Scientist: The site centres on a serine, the one that carries the phosphopantetheine arm in acyl carrier proteins. Our target is an acyl carrier protein from Campylobacter: MSEAQILLSDIGRDDISEQELNLLDDGIIDSVDIIALVAAMQSRYGKDLDAKFLSAENFQSIAALNNMIKNAYGV

The starting design is an 88-residue minibinder: TREEERSHNFIIILGRRFLRIIRKIKKNNGKKKTKRRRRIFRLFKVFRRLLLRALEEEEDDEELYELIEEFAKWEDEIEEEIEEEEEE

Predicted starting complex, target first:
Amino acid sequence: MSEAQILLSDIGRDDISEQELNLLDDGIIDSVDIIALVAAMQSRYGKDLDAKFLSAENFQSIAALNNMIKNAYGV
Amino acid sequence: TREEERSHNFIIILGRRFLRIIRKIKKNNGKKKTKRRRRIFRLFKVFRRLLLRALEEEEDDEELYELIEEFAKWEDEIEEEIEEEEEE
């Protein structure tokens, strides 16, 4: 499982498929899900997410989430 | 920069949507303390901290300042509800 899949499972969204590319635009996730992911990231990696990473593109897919995690946390 | 401008706009959109959810929950005035309600209230603290960090980087952002003030209107009530849960 990728880091994004682990985080999604932590927030109760293991229903989300790697094949979904427009999670936010299609309404599959909402602002609560996004902030839950941020909270899970901060807990898992031990530091706050820099606000510059909060962009719509970073939350549209599992691939985008993994790329954001790599850039923000080095994993 | 372009990345900072995009994240700035998004955090404001997220914040306004999150407040709409808070208003719906309090308008319902339900006596039930569901798992969803509790999670949303705990996430309020996470989001408030993100907004404050963003304001520190963009001190003269009136739109962000207004958003933070709207969050502050709910702060005391939400903190009291979280504290009640922790006492149990």

Colleague: That is the target's Ser31, and the binder meets the surface around it with two helices. All the structures and outcomes here are computed predictions about that interface, not measurements.

Scientist: On the binder's first helix, Leu14 rests against the target's Ser31 and Ile34, and Phe18 against Val32. Would you expect Leu14→Ser + Phe18→Tyr to help engagement?

Colleague: No, it should hinder it severely, and no reliable bound arrangement emerges. Serine probably leaves a hydrophobic spot unfilled, but the two mutations aren't separated.

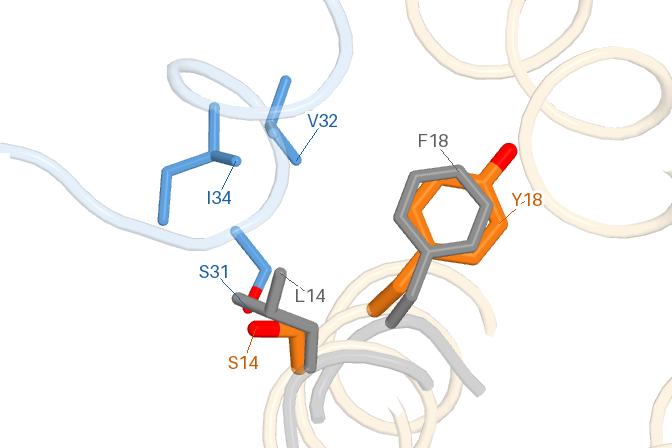
Leu14→Ser + Phe18→Tyr near Ser31, Val32 and Ile34, with old side chains gray, new ones orange and target residues blue. In every panel, a dashed line is a polar contact in that particular model; the text counts only contacts that most of the models share.

Scientist: The binder's Lys33, in a loop, has no lasting contact, while Val46 on the second helix touches the target's Ile35 and Ala39. Does Lys33→Met + Val46→Leu strengthen or weaken the complex?

Colleague: It is predicted to weaken it. Met33 stays clear of the target, and Leu46 keeps only Ala39, though Phe18 picks up Ile35. Either mutation could be responsible.

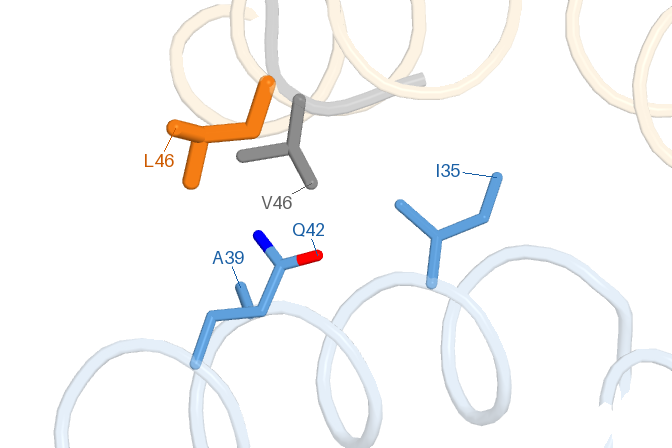
Val46→Leu beside the target's Ile35, Ala39 and Gln42.

Scientist: Our Glu3 makes no stable contact, and Ile21 leans on Val32. Which way does affinity move with Glu3→Asp + Ile21→Met?

Colleague: Predicted affinity stays about put. Asp3 is equally idle, and Met21 still covers Val32, as another hydrophobic residue might. Phe18 loses Val32, and Arg39 its hydrogen bond to the target's Ile11 backbone, at no evident cost. We keep the starting design.

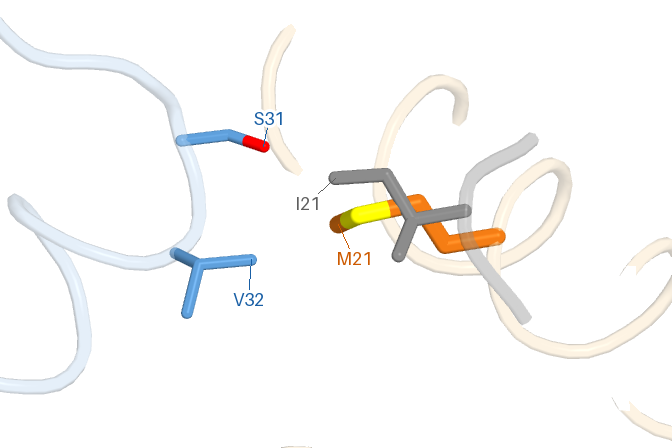
Ile21→Met beside the target's Ser31 and Val32.

Scientist: The binder's Phe10 spreads across Leu24, Ile34, Leu54, Ser55, Ala56 and Phe59. Is Phe10→Leu harmful or helpful?

Colleague: Harmful, the prediction says. Leu10 retains only Leu54 and Ser55, so in this setting the smaller side chain seems to leave much of the patch uncovered.

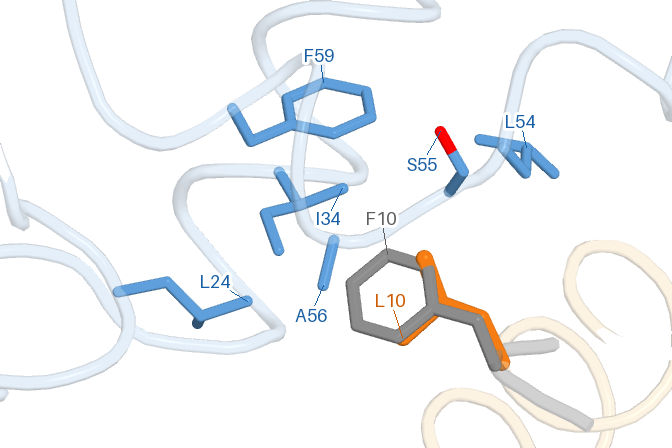
Phe10→Leu among the target's Leu24, Ile34, Leu54 and Phe59.

Scientist: Our Arg17 just grazes Ser31. Would you expect Arg17→Asp to help?

Colleague: Yes, it should. Asp17 sits against Ser31 and hydrogen-bonds to it, while the binder's Ser7 gains a bond to the Ala51 backbone. A short carboxylate probably suits the serine better than a long, flexible arginine. This candidate becomes the baseline.

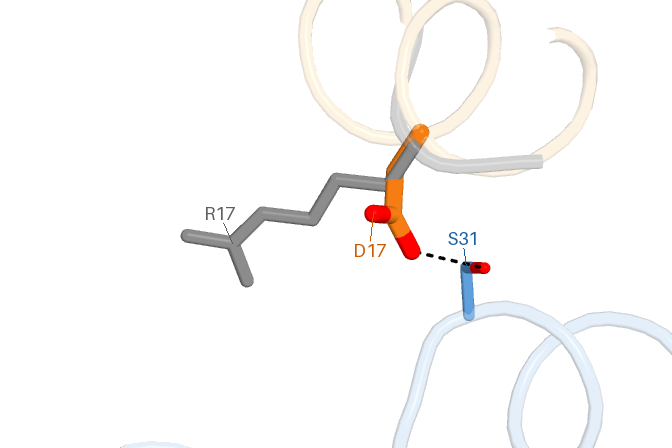
Arg17→Asp beside the target's Ser31.

Scientist: Val46 still touches Ile35 and Ala39. Does Val46→Leu alone strengthen or weaken the complex?

Colleague: Neither, as modelled, so valine stays. Leu46 again touches just Ala39. That casts some suspicion on Lys33→Met in the earlier pair, although the baseline has since changed.

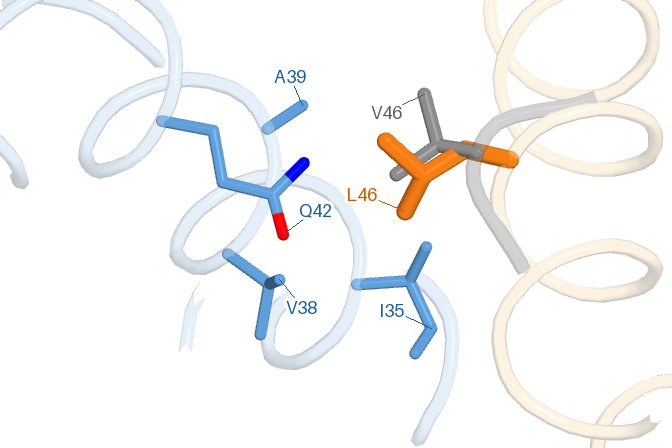
Val46→Leu near the target's Ile35, Val38, Ala39 and Gln42.

Scientist: On the second helix, Phe47 lies against Ile35, and Leu50 against Val38 and Leu54. Where does affinity go with Phe47→Arg + Leu50→Val?

Colleague: Sharply downward in the prediction, with no trustworthy placement of the binder. Putting a charge against Ile35 and shortening a hydrophobic side chain could each be costly.

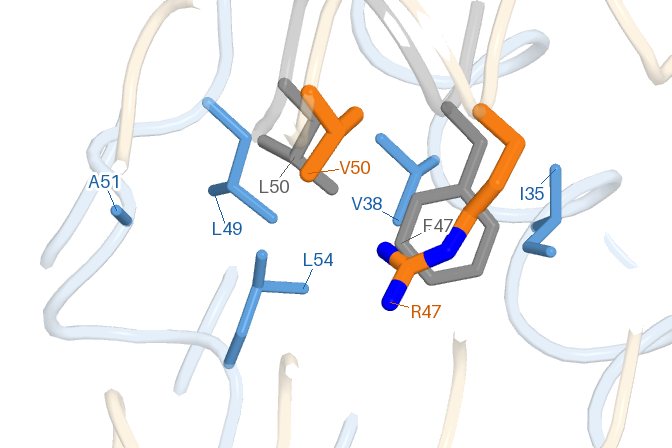
Phe47→Arg + Leu50→Val near the target's Ile35, Val38 and Leu54.

Scientist: Our Leu43 touches Ile35 and Ala36, and Arg53 forms a salt bridge with Asp48. Is Leu43→His + Arg53→Val harmful or helpful?

Colleague: Harmful, by the computed result. His43 keeps the same neighbours, but Val53 loses hold of the target, and Ser7's bond to Ala51 goes. The missing salt bridge or a polar ring on a hydrophobic surface might explain it.

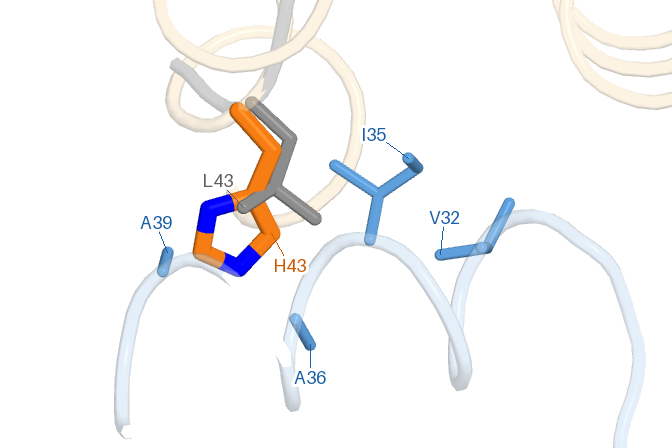
Leu43→His near the target's Val32, Ile35, Ala36 and Ala39.

Scientist: Glu3 remains unengaged, and Leu50 sits on Val38 and Leu54. Should Glu3→Gln + Leu50→Tyr help engagement?

Colleague: Yes, it is expected to, and both enter the baseline. Gln3 hydrogen-bonds to the Lys52 backbone. Tyr50 keeps leucine's partners, adds Leu49 and Ala51, and hydrogen-bonds to Gln42 and the Leu49 backbone. A ring with a polar tip plausibly suits this mixed surface, though the credit can't be divided.

Elsewhere, Phe18 gains Ile35 and a backbone hydrogen bond with Ser31, and Ile21 reaches Asp30. Phe10 gives up Ile34, Ile40 loses Val32, and Val46 loses Ile35.

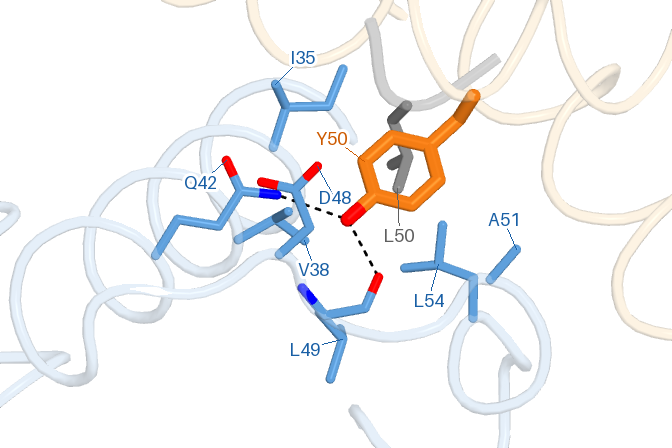
Leu50→Tyr among the target's Val38, Gln42, Leu49, Ala51 and Leu54.

Scientist: Tyr50 has that network, and Phe10 now covers Leu24, Leu54, Ser55, Ala56 and Phe59. Does Phe10→Leu + Tyr50→Ile strengthen or weaken the complex?

Colleague: It weakens the modelled complex greatly. Leu10 holds Leu54, Ser55 and Phe59, but Ile50 keeps only Val38. Gln3, Ser7 and Phe18 lose their hydrogen bonds, though Ser7 finds another at the Lys52 backbone. Shrinking both aromatics together probably removes too much support.

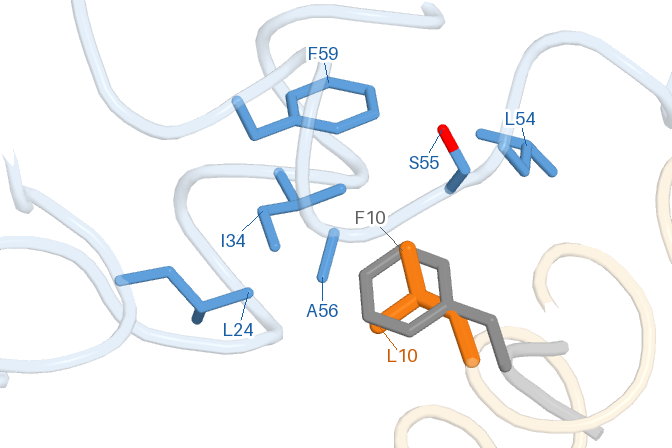
Phe10→Leu near the target's Leu24, Leu54, Ser55 and Phe59.

Scientist: By now our Arg6 only brushes Leu54 and Glu57, and Ile13 has no regular partner. Which direction does affinity take with Arg6→Lys + Ile13→Trp?

Colleague: Upward, as predicted, so both are carried forward. Lys6 forms a salt bridge with Glu57, and the large Trp13 ring reaches Leu24. Asp17 adds a bond to the Ser31 backbone, and Ile40 regains Val32. Both new side chains may contribute.

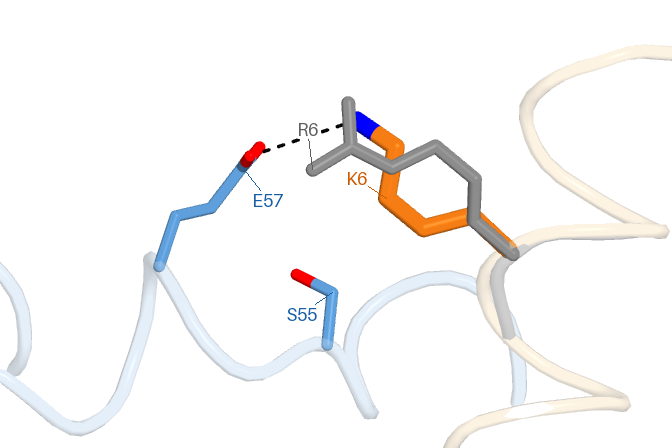
Arg6→Lys beside the target's Ser55 and Glu57.

Scientist: With Trp13 resting on Leu24, is Trp13→Met harmful or helpful?

Colleague: Harmful, apparently, in the model. Met13 makes no lasting contact, just like the original isoleucine. Hydrophobicity alone seems insufficient; reaching Leu24 probably takes a broad ring.

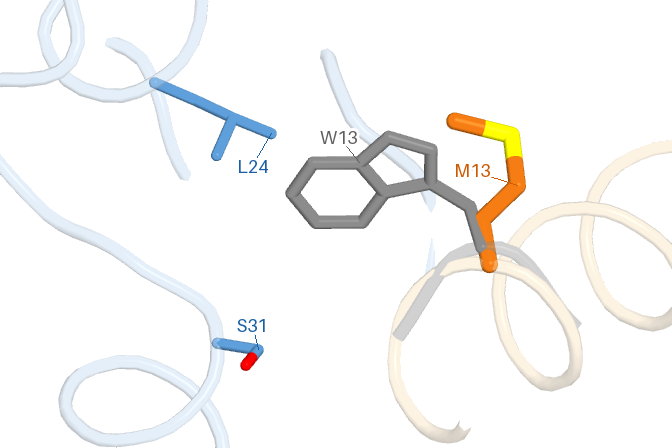
Trp13→Met near the target's Leu24 and Ser31.

Scientist: Asp17 hydrogen-bonds to Ser31, including its backbone. Would you expect Asp17→Tyr to help?

Colleague: No, it should hinder engagement. Tyr17 lies against Asp30 and Ser31 without those bonds. Phe18 loses its bond to Ser31 and Ile21 loses Asp30, although Phe10 recovers Ile34. Bulk seems a poor substitute for a well-placed hydrogen-bond acceptor.

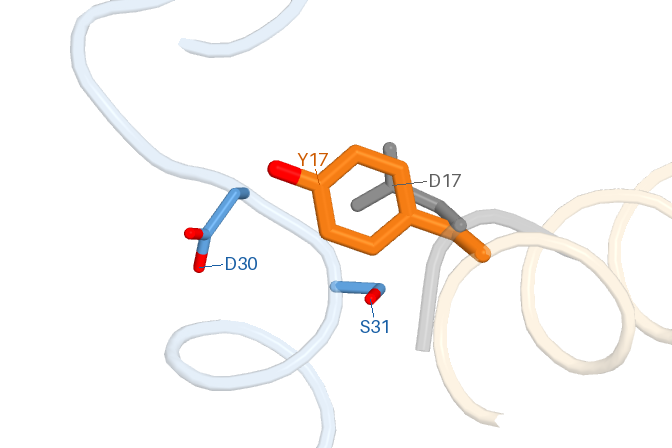
Asp17→Tyr beside the target's Asp30 and Ser31.

Scientist: Phe10 still occupies its patch from Leu24 to Phe59, and Ile21 touches Asp30 and Val32. Does Phe10→Tyr + Ile21→Asp strengthen or weaken the complex?

Colleague: The prediction is a weaker complex. Tyr10 loses Leu24 and Phe59. Asp21 keeps Val32 and hydrogen-bonds to Ser31, but sits near the like-charged Asp30. Trp13 also loses Leu24, Asp17 its bond to the Ser31 backbone, and Ile40 its contact with Val32. Charge repulsion and an awkward hydroxyl are both plausible causes.

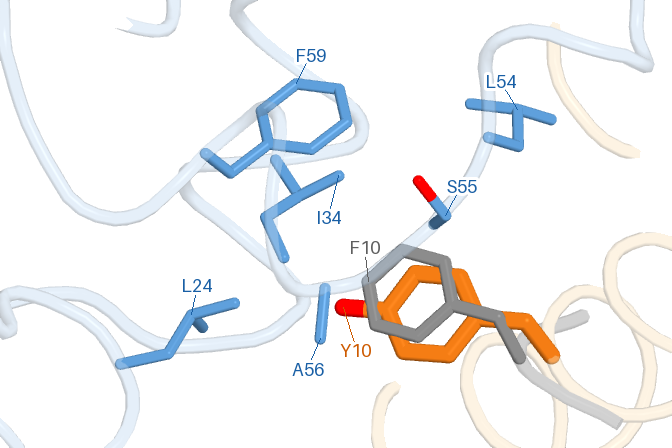
Phe10→Tyr among the target's Leu24, Leu54, Ala56 and Phe59.

Scientist: Gln3 bonds to the Lys52 backbone, and Asp17 to Ser31. Where does affinity move with Gln3→Lys + Asp17→Phe?

Colleague: Far downward, as computed. Lys3 disengages, and Phe17 merely touches Ser31. Phe18 loses Val32 and its Ser31 bond, and Ile21 loses Asp30. Phenylalanine's side chain cannot replace aspartate's hydrogen bonds, though the loss at position 3 may matter too.

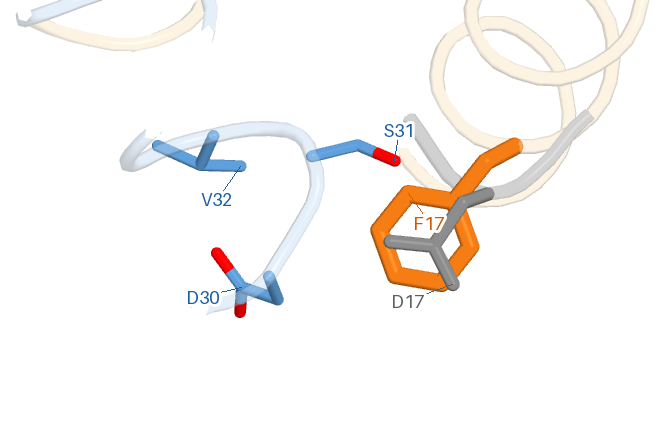
Asp17→Phe near the target's Asp30, Ser31 and Val32.

Scientist: Phe10 covers Leu24, Leu54, Ser55, Ala56 and Phe59. Phe18 touches Val32 and Ile35, with a backbone hydrogen bond to Ser31. Is Phe10→Leu + Phe18→Tyr harmful or helpful?

Colleague: Helpful, the model suggests, and both are kept. Leu10 gives up only Leu24. Tyr18 preserves phenylalanine's interactions and also presses against Ser31, as Trp13 now does, while Arg49 loses a hydrogen bond to Gln42.

Both mutations appeared in poorer candidates earlier. Perhaps leucine suffices now that Trp13 covers Leu24, and Leu14→Ser caused the earlier trouble with Tyr18. Neither idea is isolated by a candidate.

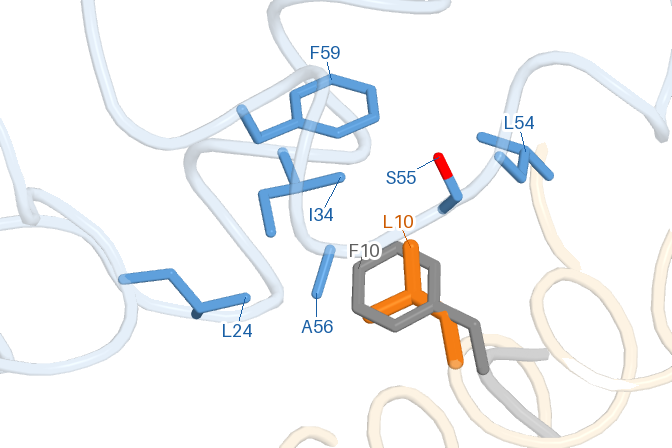
Phe10→Leu among the target's Leu24, Leu54, Ser55, Ala56 and Phe59.

Scientist: Which design comes out best overall?

Colleague: That last candidate, carrying Glu3→Gln + Arg6→Lys + Phe10→Leu + Ile13→Trp + Arg17→Asp + Phe18→Tyr + Leu50→Tyr. It is predicted to be far better than the start, with a confidently modelled interface. Its sequence is: TRQEEKSHNLIIWLGRDYLRIIRKIKKNNGKKKTKRRRRIFRLFKVFRRYLLRALEEEEDDEELYELIEEFAKWEDEIEEEIEEEEEE

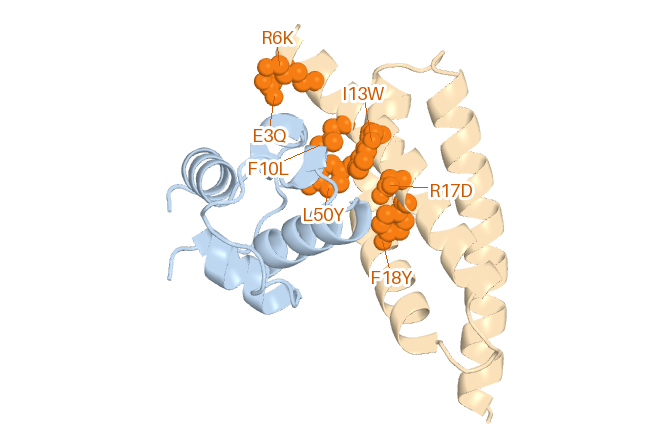
The final complex, with the target pale blue, the binder pale orange and side chains that differ from the start as orange spheres.

Scientist: So what does this target want from a binder?

Colleague: The predictions favor a hydrophobic core with precisely placed polar groups. Binder position 17 does best with aspartate, bonding to the target's Ser31, and position 13 with tryptophan, reaching Leu24. Tyrosine at 50 is part of the best design, covering Val38 and Leu54 while bonding to Gln42 and the Leu49 backbone.

Position 10 suits a nonpolar side chain over Leu54 and Phe59, with the preferred size depending on its surroundings. Leu14, an aromatic at 18, Ile21, Leu43 and Phe47 cover the stretch from Ser31 to Ala36. At the edge, Gln3 meets the Lys52 backbone and Lys6 pairs with Glu57.

The predictions discourage aromatics at 17 and methionine at 13. On less certain evidence from paired mutations, they also discourage small side chains at 50, polar or charged ones at 14, 43 and 47, and an acid at 21, next to the target's Asp30.